# Refining a minibinder against a bacterial DUF3240 domain-containing protein

Target sequence: MNTEMNAPHDEQGAEWIRLNLVFPPALEDAVTGTLMTDITLPGFTLLHAEGHSSDFTHASIREQVRGRIDRRVLWVVIERERVDSLLAALRQRIASNDVRWWMEPVMAMGRLV

Starting binder sequence: GVEKLAPGVYRDSNVRARSRRTGEILRGAAIFLLDEEGNLDEILLFYNVENEADAEDLRQAIHAIARELVREVQAELAQ

The two are predicted to dock like this:
């Protein structure tokens, strides 16, 4: 029954990261479907974001603002070692280069109670 | 200030702009996505501002930050 809860200073824990995915609304079902079907991870967070596709090196401020687009941003917290398999699963369903991603370290995590 | 998260990925989590309508400080955040040449590809904007004129003031502040970021990144790439 003991789950090793009492040995934090000598523990070599898994490296956890937050994976960030950015993609157009058209890919939402493919991305979320892959995560719901092929991955047994804790859930994900899906955000609707205002994106600006900018060509402002040649455009006025008004033209830059007119480039407003809808974007989806998805966050999923996973062990770093699982990132490659998750990206591979997405690639099986999405052949587009319209998905941009990066990861950020998670310093600590847990449930409040 | 602007934080680099990864190659071509930057964030400012504490964007401030003064509302021209009210004089109050508007707050937001942005993620700036650049290509390998340091050109701006896309900005993702995050804010809770509901008034459209105020949102526009915040967007203009975010774009000003983007222009400065691009200039800095391209200067670094030219070294």
């Amino acid at each position: 029954m003991n789950t090793e809860m009492n040995a934090p200073h000598d523990e070599q824990g898994a490296e956890w990261i937050r994976l960030n995915l950015v993609f157009p609304p058209a890919l939402e079902d493919a991305v979320t479907g892959t995560l719901m079907t092929d991955i047994t991870l804790p859930g994900f967070t899906l955000l609707h974001a205002e994106g600006h596709s900018s060509d402002f090196t040649h455009a006025s401020i008004r033209e830059q603002v007119r480039g407003r687009i809808d974007r989806r941003v998805l966050w999923v917290v996973i062990e770093r070692e699982r990132v490659d398999s998750l990206l591979a699963a997405l690639r099986q369903r999405i052949a587009s280069n319209d998905v941009r991603w990066w990861m950020e370290p998670v310093m600590a995590m847990g449930r409040l109670v | 200030g602007v934080e680099k998260l990864a190659p071509g990925v930057y964030r400012d989590s504490n964007v401030r702009a003064r509302s021209r309508r009210t004089g109050e400080i508007l707050r937001g955040a942005a993620i700036f996505l650049l290509d390998e040449e340091g050109n701006l590809d896309e900005i993702l904007l995050f804010y809770n501002v509901e008034n459209e004129a105020d949102a526009e003031d915040l967007r203009q502040a975010i774009h000003a930050i983007a222009r400065e970021l691009v200039r800095e990144v391209q200067a670094e790439l030219a070294q």

All structures and changes in binding described here are computational predictions, not laboratory measurements.

## The strand that pairs with the target

Round 1 makes the mutation p.Leu45Met in the binder's fifth strand, and predicted binding is weaker. Leu45 forms a backbone hydrogen bond with target Glu50 and rests against target Glu50 and His52. Methionine keeps the backbone bond and the His52 contact but no longer packs against Glu50. Binder Arg59 also loses its salt bridge to Glu50, and binder His63 lets go of His52, which suggests that the longer side chain unsettles its neighbours. The starting sequence remains the working design.

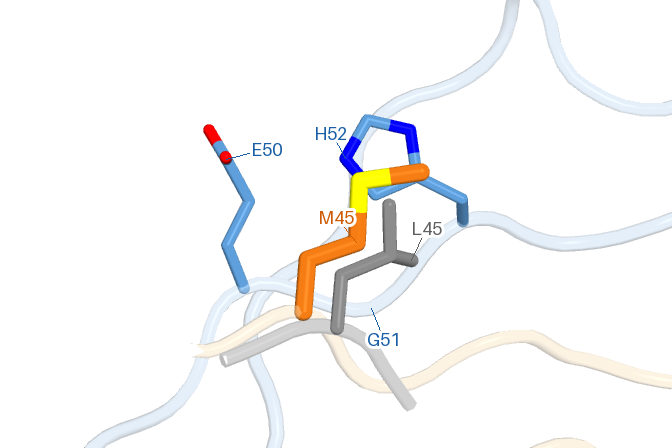
The site of p.Leu45Met, with the old side chain in gray, the new one in orange, and target Glu50, Gly51 and His52 in blue. Each close-up shows one of several predicted models, with close polar atoms joined by dashes; the text goes by what most predictions agree on, which may be fewer bonds.

In round 2, p.Glu42Trp, on the same strand, comes out behind in the prediction. Glu42 forms a salt bridge with target Arg71, whereas tryptophan spreads over target Gly51, His52, Ser53, Ile69 and Arg71. The broad ring touches more of the target, but that apparently does not make up for the lost pairing of opposite charges.

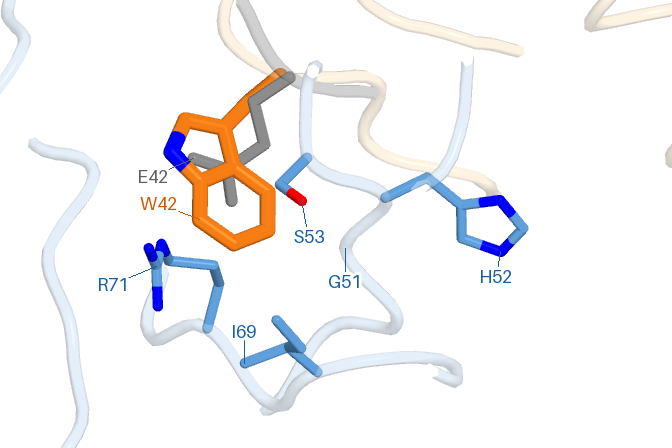
A close view of p.Glu42Trp beside target His52, Ile69 and Arg71.

## The sheet facing target Arg100 and Trp102

Round 3 brings p.Leu33Phe to the fourth strand, and predicted binding is stronger. Leucine lies against target Arg100, while phenylalanine reaches target Trp102 as well. An aromatic ring suits the flat faces of both arginine and tryptophan, a plausible source of the gain. Binder Glu42 also acquires a salt bridge to Arg100, although the backbones of binder Gly8 and Leu34 lose their hydrogen bonds to it. The working design now carries Phe33.

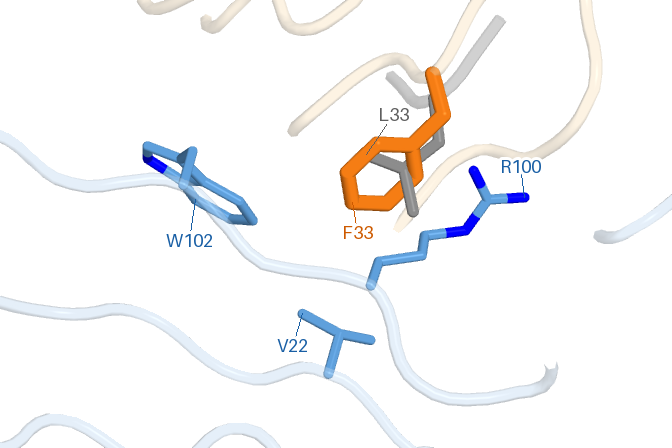
The mutation p.Leu33Phe with target Val22, Arg100 and Trp102.

Round 4 pairs p.Glu42Tyr in the fifth strand with p.Arg59Trp in the helix, and the variant falls far behind in the prediction. In the working design, Glu42 forms salt bridges with target Arg71 and Arg100, and Arg59 with target Glu50. The variant cannot be placed reliably on the target, so its contacts are unknown. Replacing charged partners with bulky neutral rings is a likely cause, but the effects of the two mutations cannot be separated.

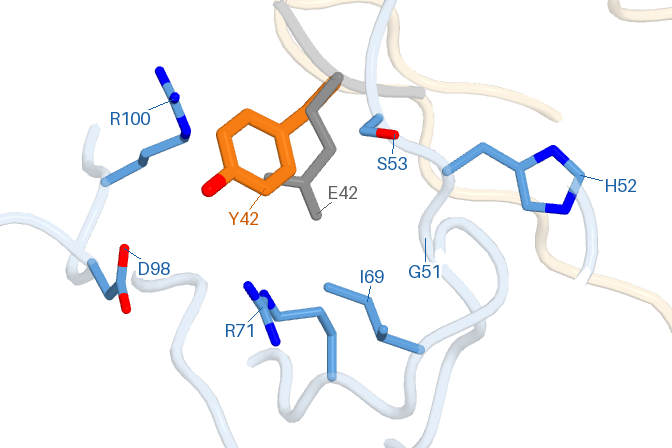
The site of p.Glu42Tyr among target residues including His52, Arg71, Asp98 and Arg100.

With p.Leu5Phe in the first strand, round 5 gives much weaker predicted binding. Leucine and phenylalanine both sit against target Trp102 and Glu104, so the contacts alone do not explain the drop. The larger, stiffer ring may simply fit this space poorly.

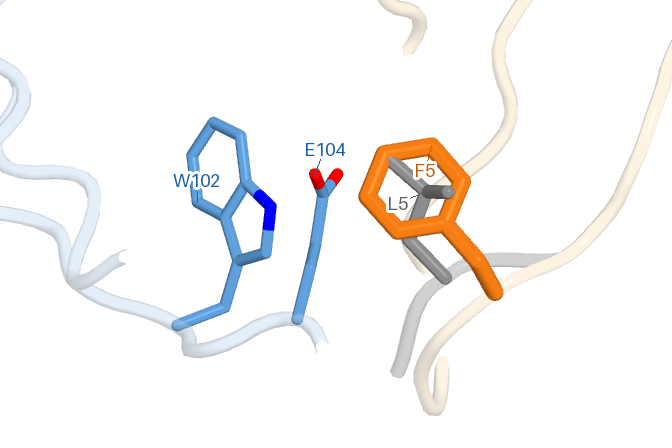
A close view of p.Leu5Phe next to target Trp102 and Glu104.

## Around target Glu50 and His52

Round 6 combines p.Glu42Pro in the fifth strand with p.Tyr47Asn in the following loop, and predicted binding is weaker. Proline gives up the salt bridges to target Arg71 and Arg100 and only grazes the surface. Asparagine makes no lasting contact, where tyrosine packs against target Glu50 and hydrogen-bonds to it. Binder Asp41 loses its salt bridge to Arg100 too. Proline lacks a backbone amide hydrogen and often distorts strands, which may contribute, though either mutation could be responsible.

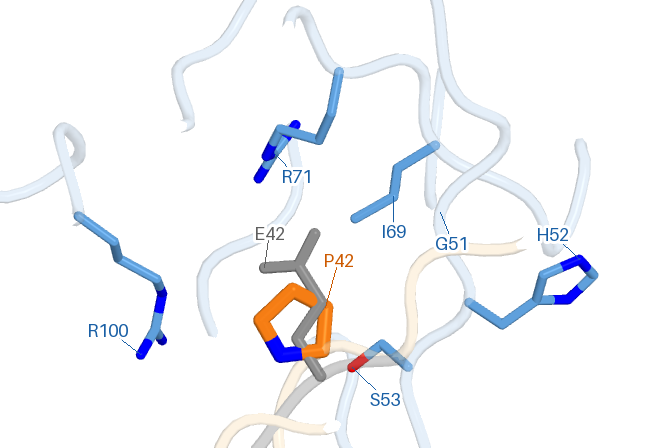
The mutation p.Glu42Pro with target His52, Ile69, Arg71 and Arg100.

In round 7, p.Leu45Asn comes out behind the working design in the prediction. The backbone bond to target Glu50 survives, and a hydrogen bond to target His52 replaces the packing against it. Nearby, packing is lost between binder Tyr47 and target Glu50, and between binder Arg59 and target Arg68. As with methionine, changing this leucine disturbs neighbouring contacts, so its branched, nonpolar shape may help to organize them.

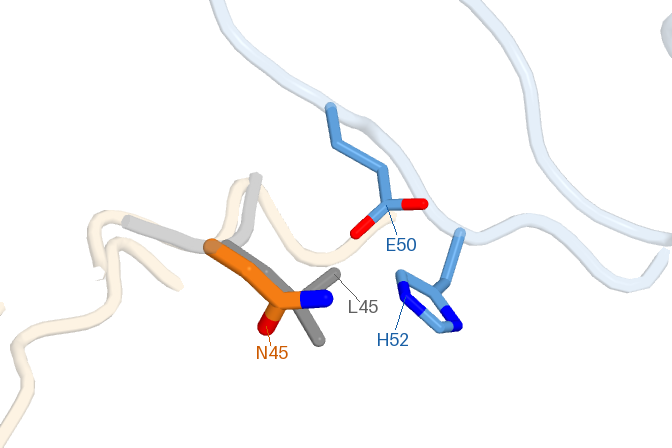
The site of p.Leu45Asn beside target Glu50 and His52.

## Nonpolar contacts and their charged neighbours

Round 8 introduces p.Phe33Thr in the fourth strand and p.Glu52Tyr in the helix, and predicted binding is much weaker. Threonine still meets target Arg100 but falls short of Trp102, and binder Glu42 loses its salt bridge to Arg100, undoing contacts that arrived with Phe33. Tyrosine exchanges a salt bridge with target Arg68 for a hydrogen bond and packing. Both changes could be costly, and this round cannot apportion the loss.

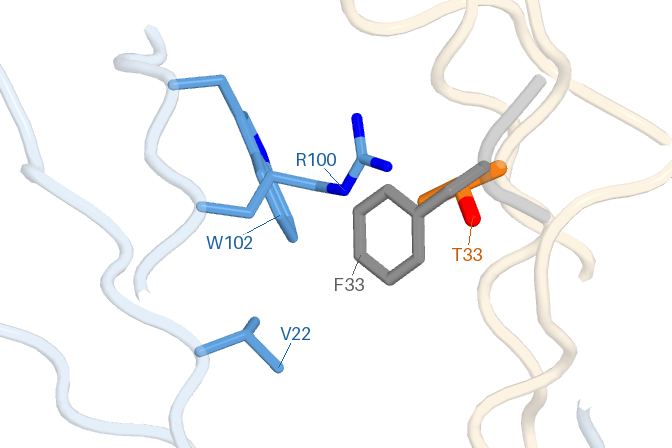
A close view of p.Phe33Thr with target Val22, Arg100 and Trp102.

The mutations of round 9, p.Arg11Tyr in the second strand and p.Phe46Met in the fifth, come out far behind in the prediction. Arg11 forms a salt bridge with target Glu104, despite lying near the positive charge of target Arg18, and Phe46 rests on target Ala49. No dependable arrangement of the complex emerges for the variant, so there are no new contacts to interpret.

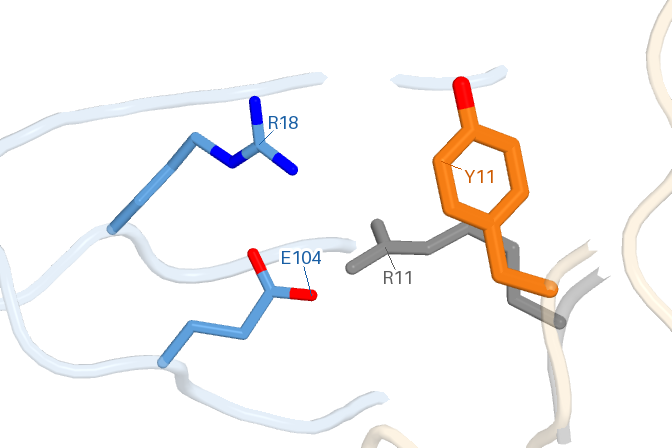
The mutation p.Arg11Tyr with target Arg18 and Glu104.

Round 10 makes p.Phe46Met alone, and predicted binding is weaker. The flexible methionine holds no steady contact in place of the ring's packing on target Ala49. The setback is smaller than in round 9, which implies that p.Arg11Tyr adds to the damage in that pair, perhaps by removing the salt bridge.

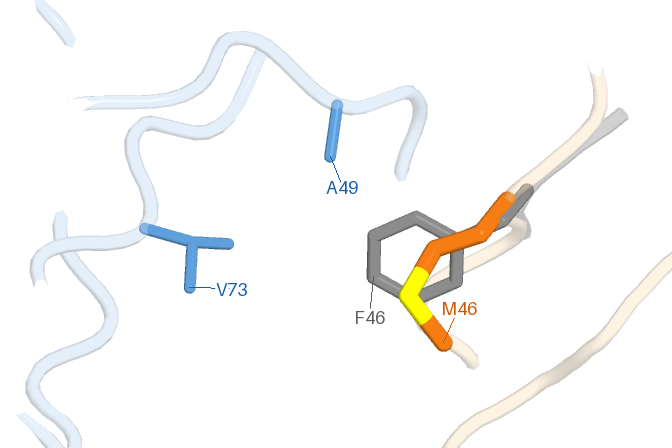
The site of p.Phe46Met near target Ala49 and Val73.

In round 11, p.Ile31Phe in the fourth strand leaves predicted binding much weaker. Both side chains touch target Trp102, so the contacts offer no clear explanation. Isoleucine branches close to the backbone and is well suited to strands, and its compact shape may fit against the tryptophan better than a ring does here.

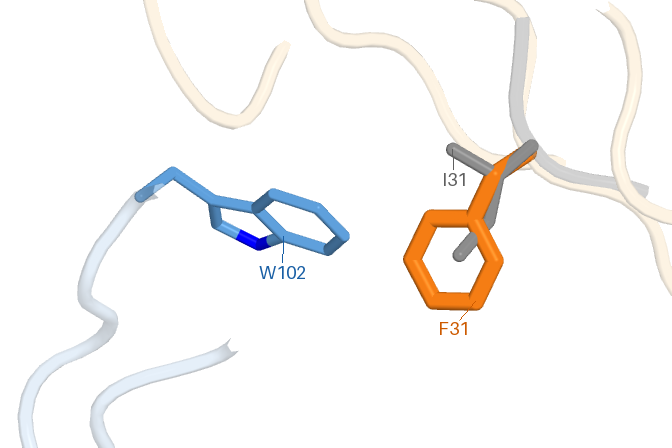
A close view of p.Ile31Phe against target Trp102.

Round 12 places p.Glu52Phe in the helix, and the variant lands far behind in the prediction. The salt bridge from binder Glu52 to target Arg68 disappears, and phenylalanine finds no stable partner on the target. Together with round 8, this suggests that an aromatic ring is a poor substitute for the negative charge at this position.

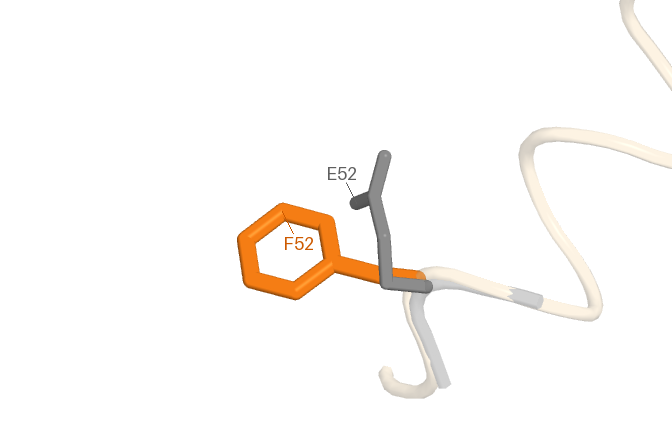
The site of p.Glu52Phe, with the old binder laid onto the new pose and no target residue near enough to be drawn.

## The patch around target Trp102

With p.Val9Ser in the second strand, round 13 yields much weaker predicted binding. Valine presses against target Trp102, while the smaller, polar serine makes no persistent contact, probably leaving part of the ring uncovered. Binder Glu3 also ends up near target Glu104, where the like charges may repel.

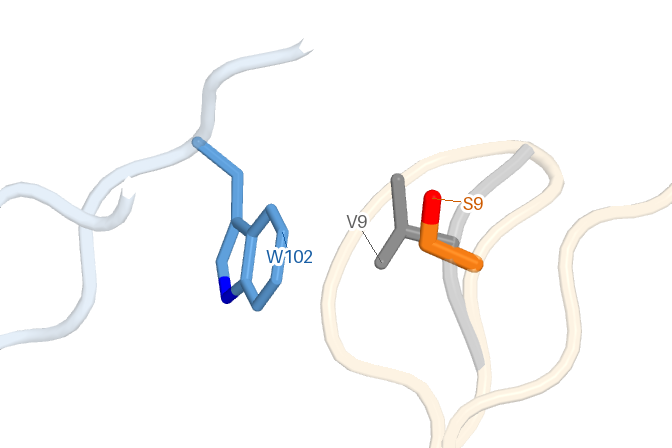
The mutation p.Val9Ser beside target Trp102.

Round 14 tries p.Ile31Met, which comes out behind in the prediction. Methionine touches target Trp102 just as isoleucine does, so again no lost contact accounts for the result. Since both methionine and phenylalanine fare worse, this position seems to depend on shape as well as nonpolar character.

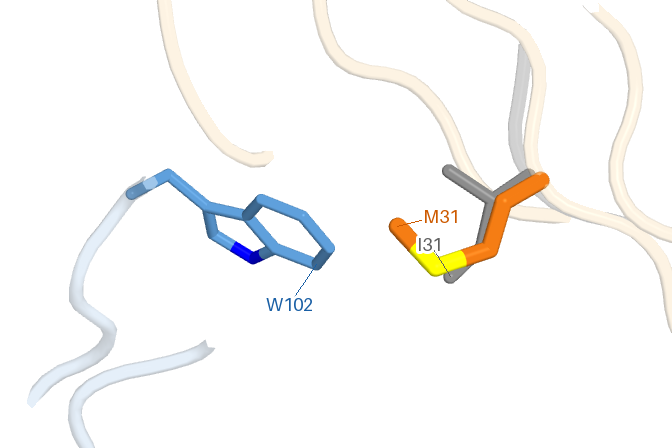
The site of p.Ile31Met next to target Trp102.

In round 15, the mutation is p.Leu5Val in the first strand, and predicted binding is stronger. Valine keeps leucine's contact with target Trp102 and drops the one with target Glu104, while neighbouring binder Ala6 now reaches Trp102. A smaller side chain may let the strand settle closer to the ring, which would also fit the poor result with phenylalanine here. Val5 joins Phe33 in the working design.

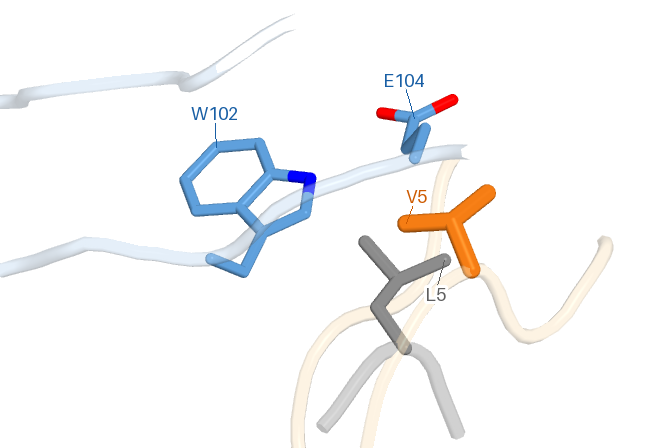
A close view of p.Leu5Val with target Trp102 and Glu104.

## Along the target from Leu47 to Phe56

Round 16 combines p.Gly28Ala in the fourth strand with p.Tyr47Met in the loop after the fifth, and the pair comes out ahead in the prediction. Neither glycine nor alanine at position 28 has a steady target contact, and methionine only brushes target Glu50, giving up tyrosine's hydrogen bond. New packing appears elsewhere: binder Phe46 meets target Leu47, binder Leu40 meets target Ser54, and binder Val5 meets target Glu104. Meanwhile, binder Asp41 loses a backbone hydrogen bond to Ser54, and binder Leu45 stops packing against target Glu50 and His52.

These exchanges do not clearly explain the gain. Alanine may steady its strand, or methionine may let the binder shift, but neither is tested alone. Both pass into the working design.

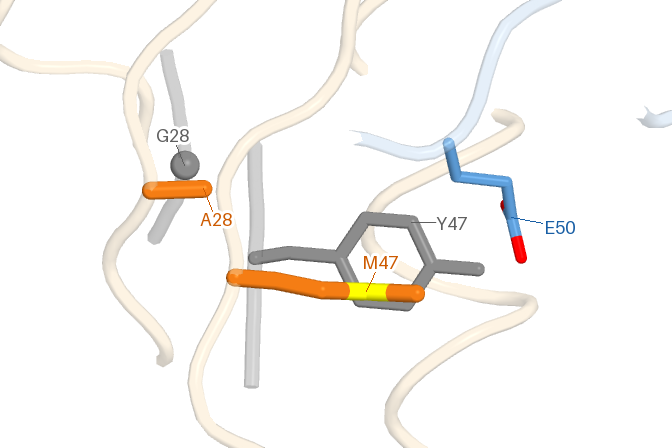
The mutations p.Tyr47Met and p.Gly28Ala, shown with target Glu50.

Round 17 makes p.Arg67Lys in the helix, and predicted binding is essentially unchanged. Lysine keeps the positive charge but lacks arginine's contact with target Phe56, and binder Leu40 comes away from target Ser54 and Phe56. New packing of binder Glu42 on target Ser53, and of binder His63 on target His52, may offset those losses. The working design keeps Arg67.

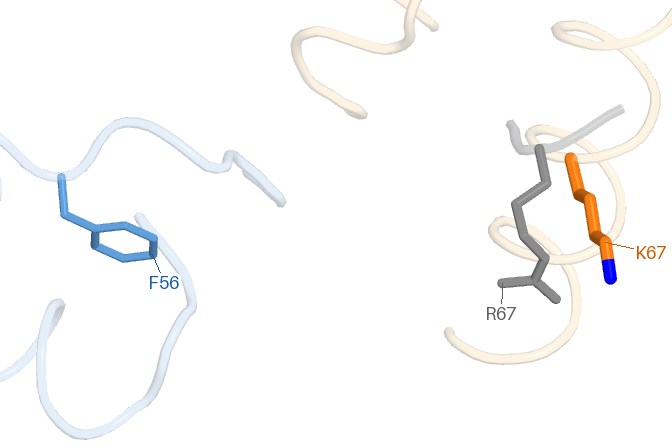
The site of p.Arg67Lys near target Phe56.

## The interface as a whole

The best design is the one from round 16, which carries p.Leu5Val, p.Gly28Ala, p.Leu33Phe and p.Tyr47Met. Its predicted binding is much stronger than that of the starting design, and its interface is modelled with confidence.

Final binder sequence: GVEKVAPGVYRDSNVRARSRRTGEILRAAAIFFLDEEGNLDEILLFMNVENEADAEDLRQAIHAIARELVREVQAELAQ

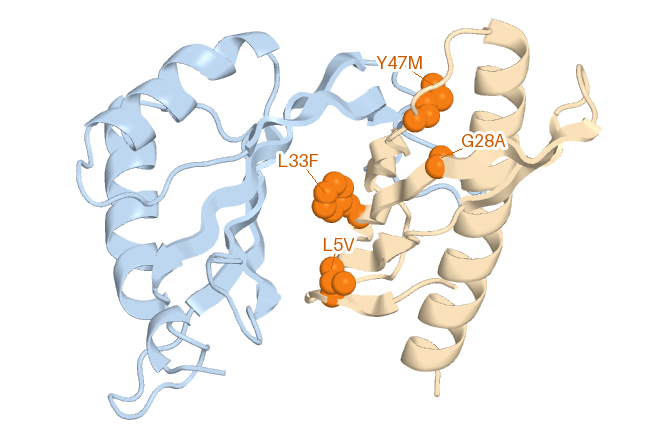
The whole final complex, with the target in pale blue, the binder in pale orange and the side chains that differ from the start as orange spheres.

The predictions favor a binder that pairs a strand with this target, using the backbones of binder Ile43 and Leu45 to hydrogen-bond with target His52 and Glu50. Along that strand, leucine is preferred to methionine or asparagine at position 45, and phenylalanine to methionine at position 46, where the ring covers target Leu47, Ala49 and Val73. Binder Leu44 rests on target Val22 and Arg71, while binder Leu40, Ala66, Arg67 and Val70 gather around target Phe56. Of this last group only Arg67 is varied, and it tolerates lysine.

Around target Trp102, the predictions favor nonpolar side chains of closely matched size: a small valine at binder position 5, valine at 9, isoleucine at 31 and an aromatic ring at 33, which also lies against target Arg100. Phenylalanine helps at 33 but is strongly disfavored at 5 and 31, as is polar serine at 9. Binder Ala28 and Met47 are favored as a pair, despite making little direct contact.

The predictions also favor keeping complementary charges: binder Asp41 and Glu42 opposite target Arg100 and Arg71, and binder Arg11 and Arg59 opposite target Glu104 and Glu50. The evidence is most direct for Glu42, since Asp41 is never changed and these two binder arginines are changed only alongside other mutations. Binder Glu52 also appears worth keeping, although its salt bridge to target Arg68 is not among the final design's contacts. Avoid trading these charges for bulky aromatic rings, which comes out behind in the prediction even when the ring touches more of the target.